# Reshaping an antibody Fv against glutathione transferase

The target was a metazoan glutathione transferase: MAAEKELIKLGYWMTRGLAQSIRLLLKYTGTEFENITYTRAEAPSFSTEEWTSVKHTLGLPFPNIPYLIDRDIKITQSNAILAYLGCKYNLCYGLQK

The starting Fv, with each chain numbered sequentially: VH: QVQLQQSGAELVRPGTSVKISCKASGYIYLDYDIGWVKQRPGHGLEWIGDIDIESGDANYNEKFKGKATLTADTSSSTAYMQLSSLTSEDSAVYFCATLHDDNIYWGQGTTLTVSS VL: DIQMTQSSSSFSVSLGDRTTITCKASEDIHNLLAWFQQKPGNAPRLLISGFNVLQTGVPSRFSGSGSGKDYTLSITSLQTEDVATYYCQQQYSFPMTFGGGTKLEIK

All structures and binding changes here were computed, and none was measured.

## The light loops and heavy CDR-H1

The first design was light L32W, replacing a leucine that rested against target Ile75. Taken alone, this variant was predicted to bind far less tightly than the running best, the starting Fv. The model found no reliable placement, perhaps because tryptophan was too bulky here.

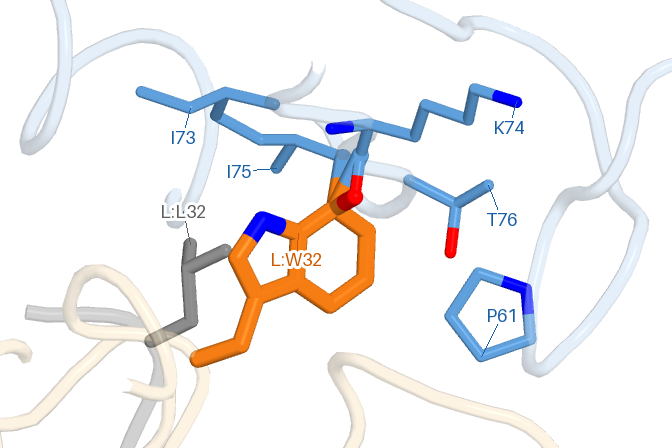
Light L32W near target Ile73 and Ile75, with the old side chain gray, the new one orange and target residues blue. The close-ups each come from a single predicted structure, whose polar contacts are dashed; the text counts only contacts that most of the models share.

Next came heavy G35F + heavy L99P + light S49A. Gly35 and Ser49 only grazed the target, while Leu99 lay against target Phe62, Asn64 and Gln77, its backbone hydrogen-bonded to Asn64. Affinity was estimated to be lower than that of the running best, and the complex was uncertain. Proline cannot donate a backbone hydrogen bond, though either companion substitution could also have hurt.

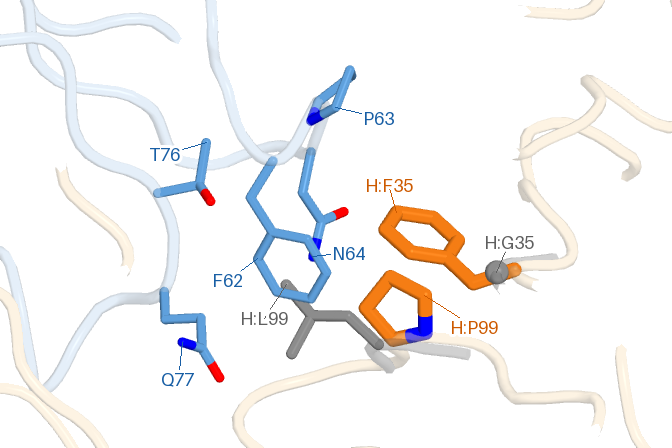
Heavy L99P and G35F near target Phe62, Asn64 and Gln77.

In light N31W + S49D + F94I, Asn31 had brushed target Cys87, Ser49 had skirted target Gln77, and Phe94 had met target Pro61. This binder was predicted to grip about the same and was not kept. Trp31 covered target Tyr84 and Cys87, Ile94 stayed on Pro61, and Asp49 hydrogen-bonded to Gln77 while light Gln91 lost its own bond there. Gains and losses may have cancelled.

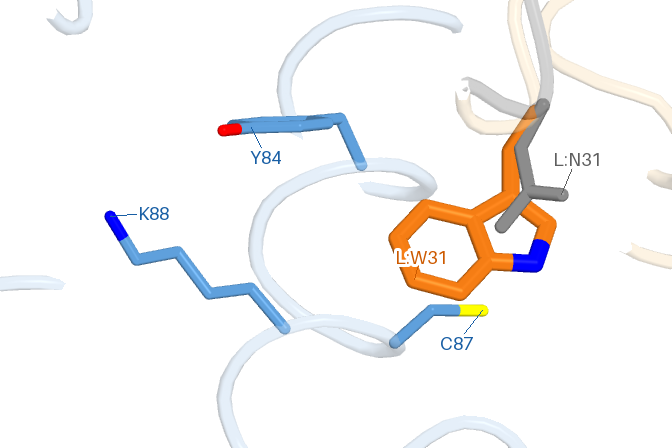
Light N31W beside target Tyr84 and Cys87.

Heavy Y29W + heavy D31F + light H30A changed three contacting residues. Tyr29 had touched target Arg40, Phe46 and Thr48; Asp31, target Trp13, Thr48, Trp51 and Lys55; and His30, target Ile73. The modelled hold was much weaker, with no dependable structure. Two larger aromatics may have crowded CDR-H1, but the cause was not isolated.

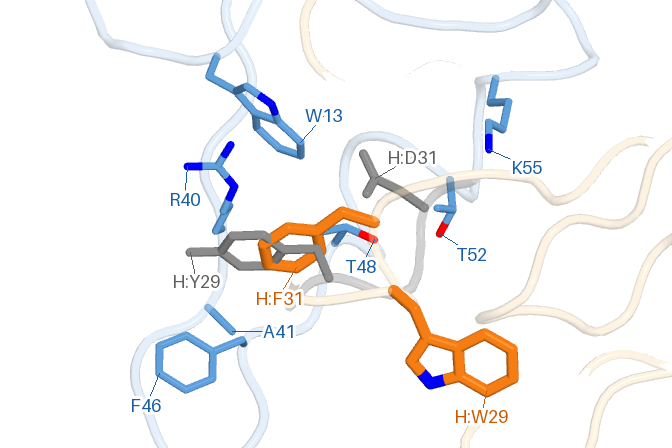
Heavy D31F and Y29W near target Trp13, Phe46 and Thr48.

Heavy I28M + heavy H100Y + light L32M altered Ile28 on target Phe46, His100, which had no stable contact, and Leu32 on target Ile75. Carrying these, the binder was expected to bind far worse than the running best, and could not be placed reliably. Both replacements of light Leu32 had now fared badly, hinting that its shape mattered, although methionine was not tested alone.

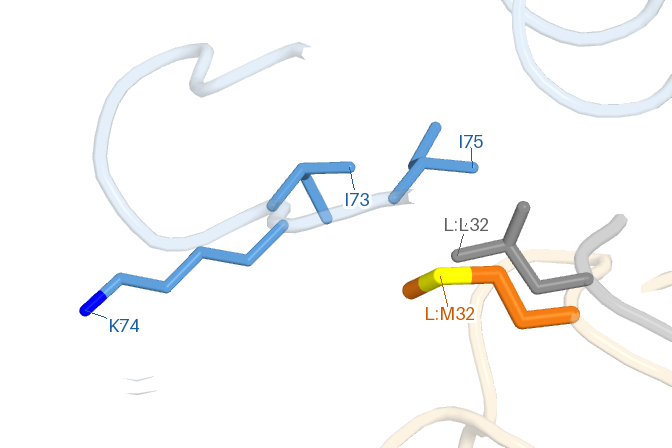
Light L32M beside target Ile73 and Ile75.

## CDR-H3 and the surface around target Phe62

Heavy L99E + light Q55A + light S93N replaced the leucine on target Phe62, Asn64 and Gln77, plus residues grazing target Asn79 and Pro61, respectively. This variant was predicted to bind far less tightly than the running best. No trustworthy complex emerged to show why.

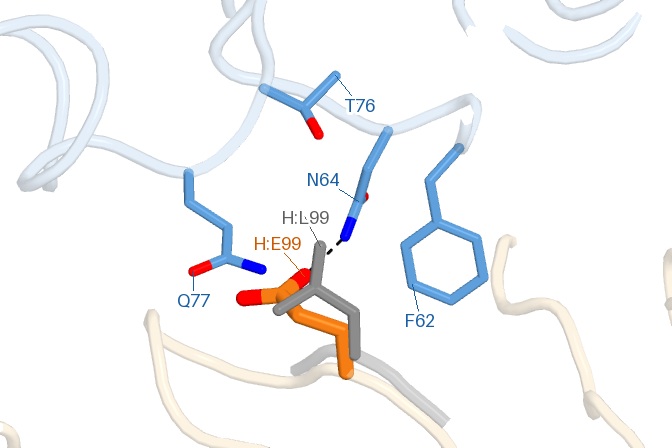
Heavy L99E near target Phe62, Asn64 and Gln77.

The same leucine changed in heavy I28T + heavy L99E + light N31Y, along with the residues beside target Phe46 and Cys87. Affinity was estimated to be close to that of the running best, which stayed. Thr28 kept Phe46, Tyr31 settled on Cys87, and Glu99 hydrogen-bonded to target Asn64 but left Phe62. Glutamate could evidently be accommodated, so it did not by itself explain the preceding result.

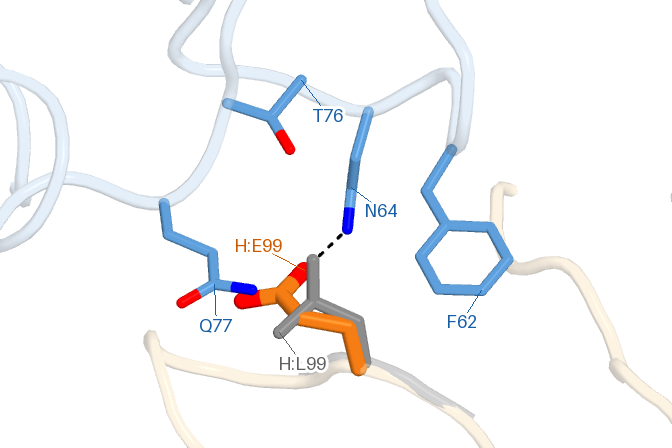
Heavy L99E beside target Asn64, Thr76 and Gln77.

Heavy D102E lengthened an aspartate that lay against target Gln77 and hydrogen-bonded to the Ser78 side chain and the backbone of Ser78 and Asn79. The binder was predicted to grip far worse, without a settled placement. Those target residues begin a helix, where exposed backbone NH groups suit a carboxylate. One extra methylene probably spoiled the geometry.

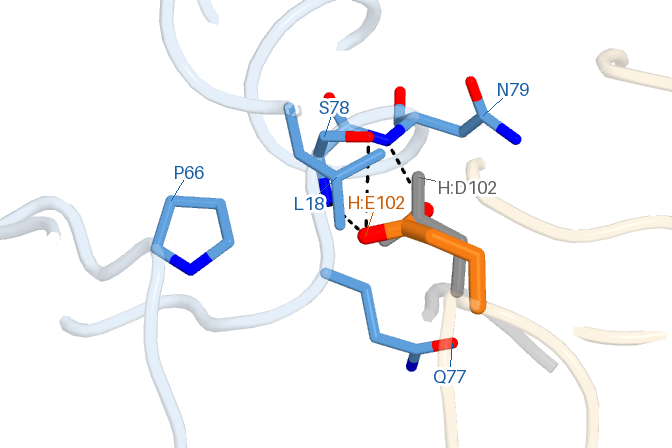
Heavy D102E near target Gln77, Ser78 and Asn79.

Heavy D33Q neutralized a residue that formed a salt bridge with target Lys55 and touched Phe62. The computed hold was essentially unchanged, and the substitution was not kept. Gln33 lost the bridge but lay against target Phe62 and Pro63, suggesting that this charge was dispensable.

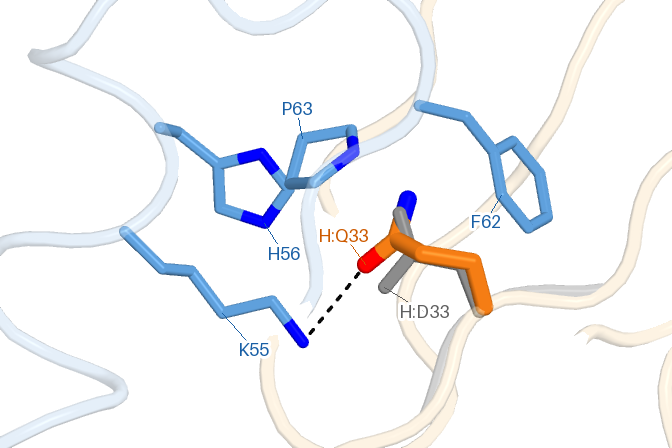
Heavy D33Q among target Lys55, Phe62 and Pro63.

Heavy Y29W + heavy D31L + light S49G revisited the pair flanking target Thr48 and the serine skirting target Gln77. The binder was expected to bind far worse than the running best, and its placement was uncertain. As before, Trp29 came with a hydrophobic residue at 31, so their effects could not be separated.

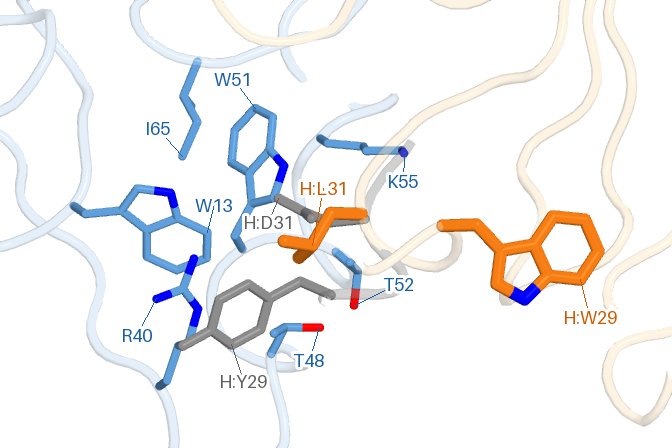
Heavy D31L and Y29W near target Trp13, Arg40 and Thr48.

Heavy T98R replaced a threonine in marginal contact with target Phe62. Taken alone, this variant was predicted to bind less tightly than the running best. No reliable structure resulted; a long, charged side chain may have lacked room at the base of the loop.

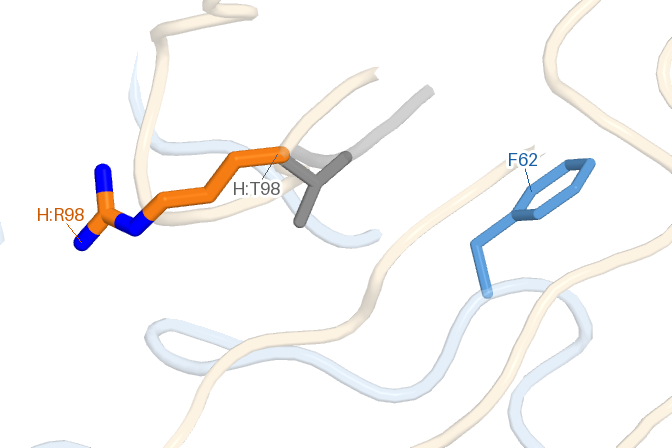
Heavy T98R near target Phe62.

Heavy L99K again changed the leucine on target Phe62, Asn64 and Gln77. Estimated affinity was close to that of the running best, which remained. Lys99 touched all three and hydrogen-bonded to target Thr76 and the Phe62 backbone, but its own backbone bond to Asn64 disappeared. Its aliphatic stem probably stood in for leucine.

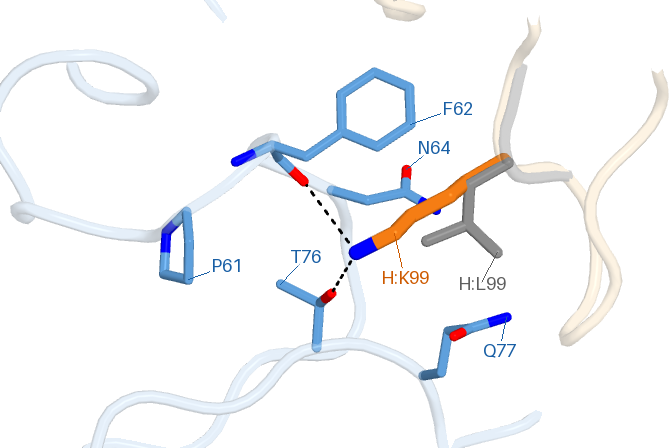
Heavy L99K among target Phe62, Asn64, Thr76 and Gln77.

Heavy D101I replaced an aspartate that grazed target Leu18. The binder was predicted to grip worse, and the complex was uncertain. The slight original contact did not explain this; a branched side chain may have disturbed the loop.

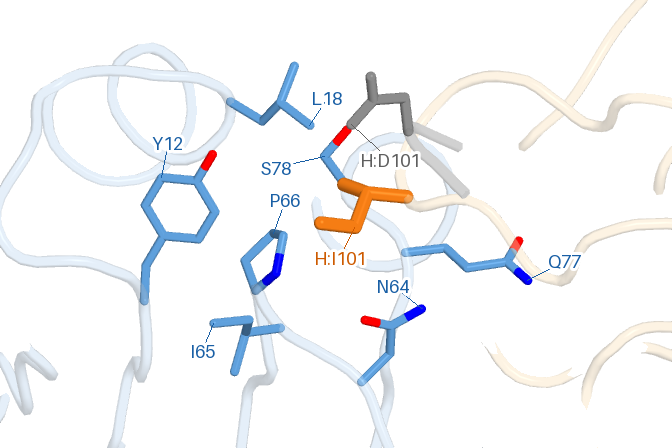
Heavy D101I near target Leu18, Asn64 and Gln77.

## CDR-L3, CDR-H2 and neighboring loops

Light Y92R replaced a tyrosine resting on target Ile73. The modelled hold was much stronger, and this became the running best. Arg92 retained Ile73 while forming a salt bridge with target Asp72 and a hydrogen bond to its backbone. Arginine likely suited the site by offering a nonpolar stem to one residue and a positive tip to the next.

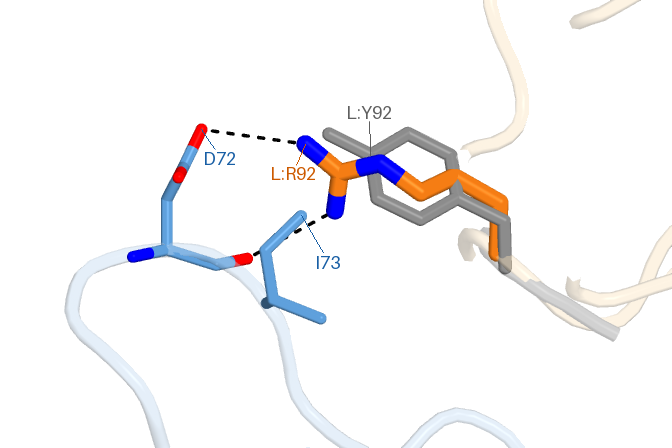
Light Y92R beside target Asp72 and Ile73.

On that background came heavy D33N + heavy E54S + light N31Y. Asp33 had engaged target Lys55, His56 and Phe62, Glu54 had hydrogen-bonded to target Thr48 and Thr52, and Asn31 had brushed target Cys87. The binder was expected to bind better than the running best, and all three were carried forward. Asn33 hydrogen-bonded to Lys55 and His56, Tyr31 covered Cys87, and Ser54 gave up its bonds. The added packing may have helped, but no substitution could be credited alone.

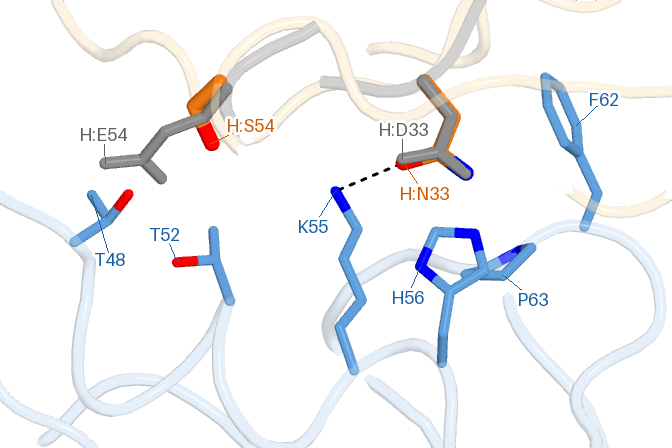
Heavy D33N and E54S near target Thr52, Lys55 and His56.

Heavy S54E + light N52Y + light S93R changed residues that only grazed target Thr52, Ala83 and Pro61, respectively. This variant was predicted to bind more tightly than the running best, and it took over. The restored Glu54 hydrogen-bonded along target Ser47, Thr48, Glu49 and Thr52. Tyr52 lay against target Ala83 and Leu95, while Arg93 remained peripheral. The first two plausibly supplied the gain, though neither was isolated.

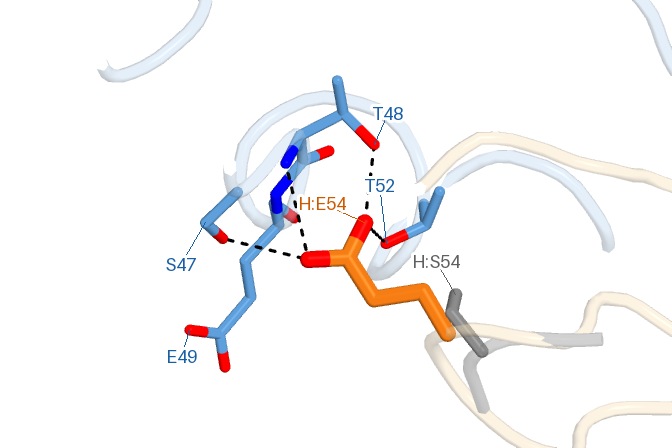
Heavy S54E beside target Ser47, Thr48, Glu49 and Thr52.

## The whole interface

The best design overall carried heavy D33N and light N31Y + N52Y + Y92R + S93R. It had a confidently modelled interface and was predicted to bind far better than the start.

Its sequence was: VH: QVQLQQSGAELVRPGTSVKISCKASGYIYLDYNIGWVKQRPGHGLEWIGDIDIESGDANYNEKFKGKATLTADTSSSTAYMQLSSLTSEDSAVYFCATLHDDNIYWGQGTTLTVSS VL: DIQMTQSSSSFSVSLGDRTTITCKASEDIHYLLAWFQQKPGNAPRLLISGFYVLQTGVPSRFSGSGSGKDYTLSITSLQTEDVATYYCQQQRRFPMTFGGGTKLEIK

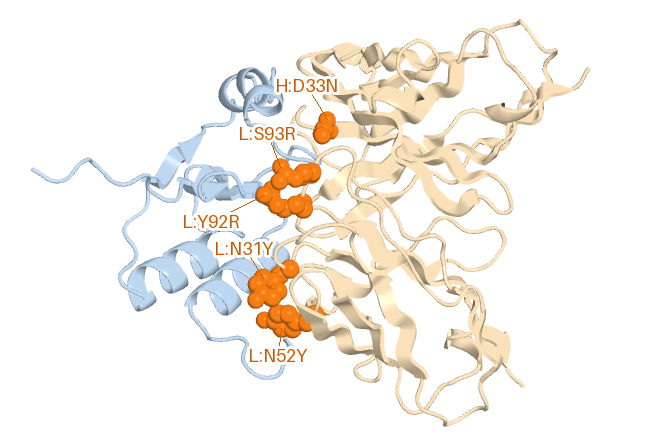
The final complex, with the target pale blue, the binder pale orange and side chains differing from the start as orange spheres.

The predictions favored arginine at light 92, spanning target Asp72 and Ile73, and aspartate at heavy 102, against target Ser78 and Asn79. They also supported leucine at light 32 on target Ile75. Combined substitutions gave weaker support for glutamate at heavy 54 near target Thr48 and tyrosines at light 31 and 52 over target Cys87, Ala83 and Leu95. Around target Phe62, heavy 33 accepted neutral amides, and heavy 99 accepted lysine as well as leucine.

The predictions disfavored lengthening heavy Asp102, tryptophan at light 32, arginine at heavy 98, isoleucine at heavy 101, and combinations pairing heavy Trp29 with a hydrophobic residue at 31.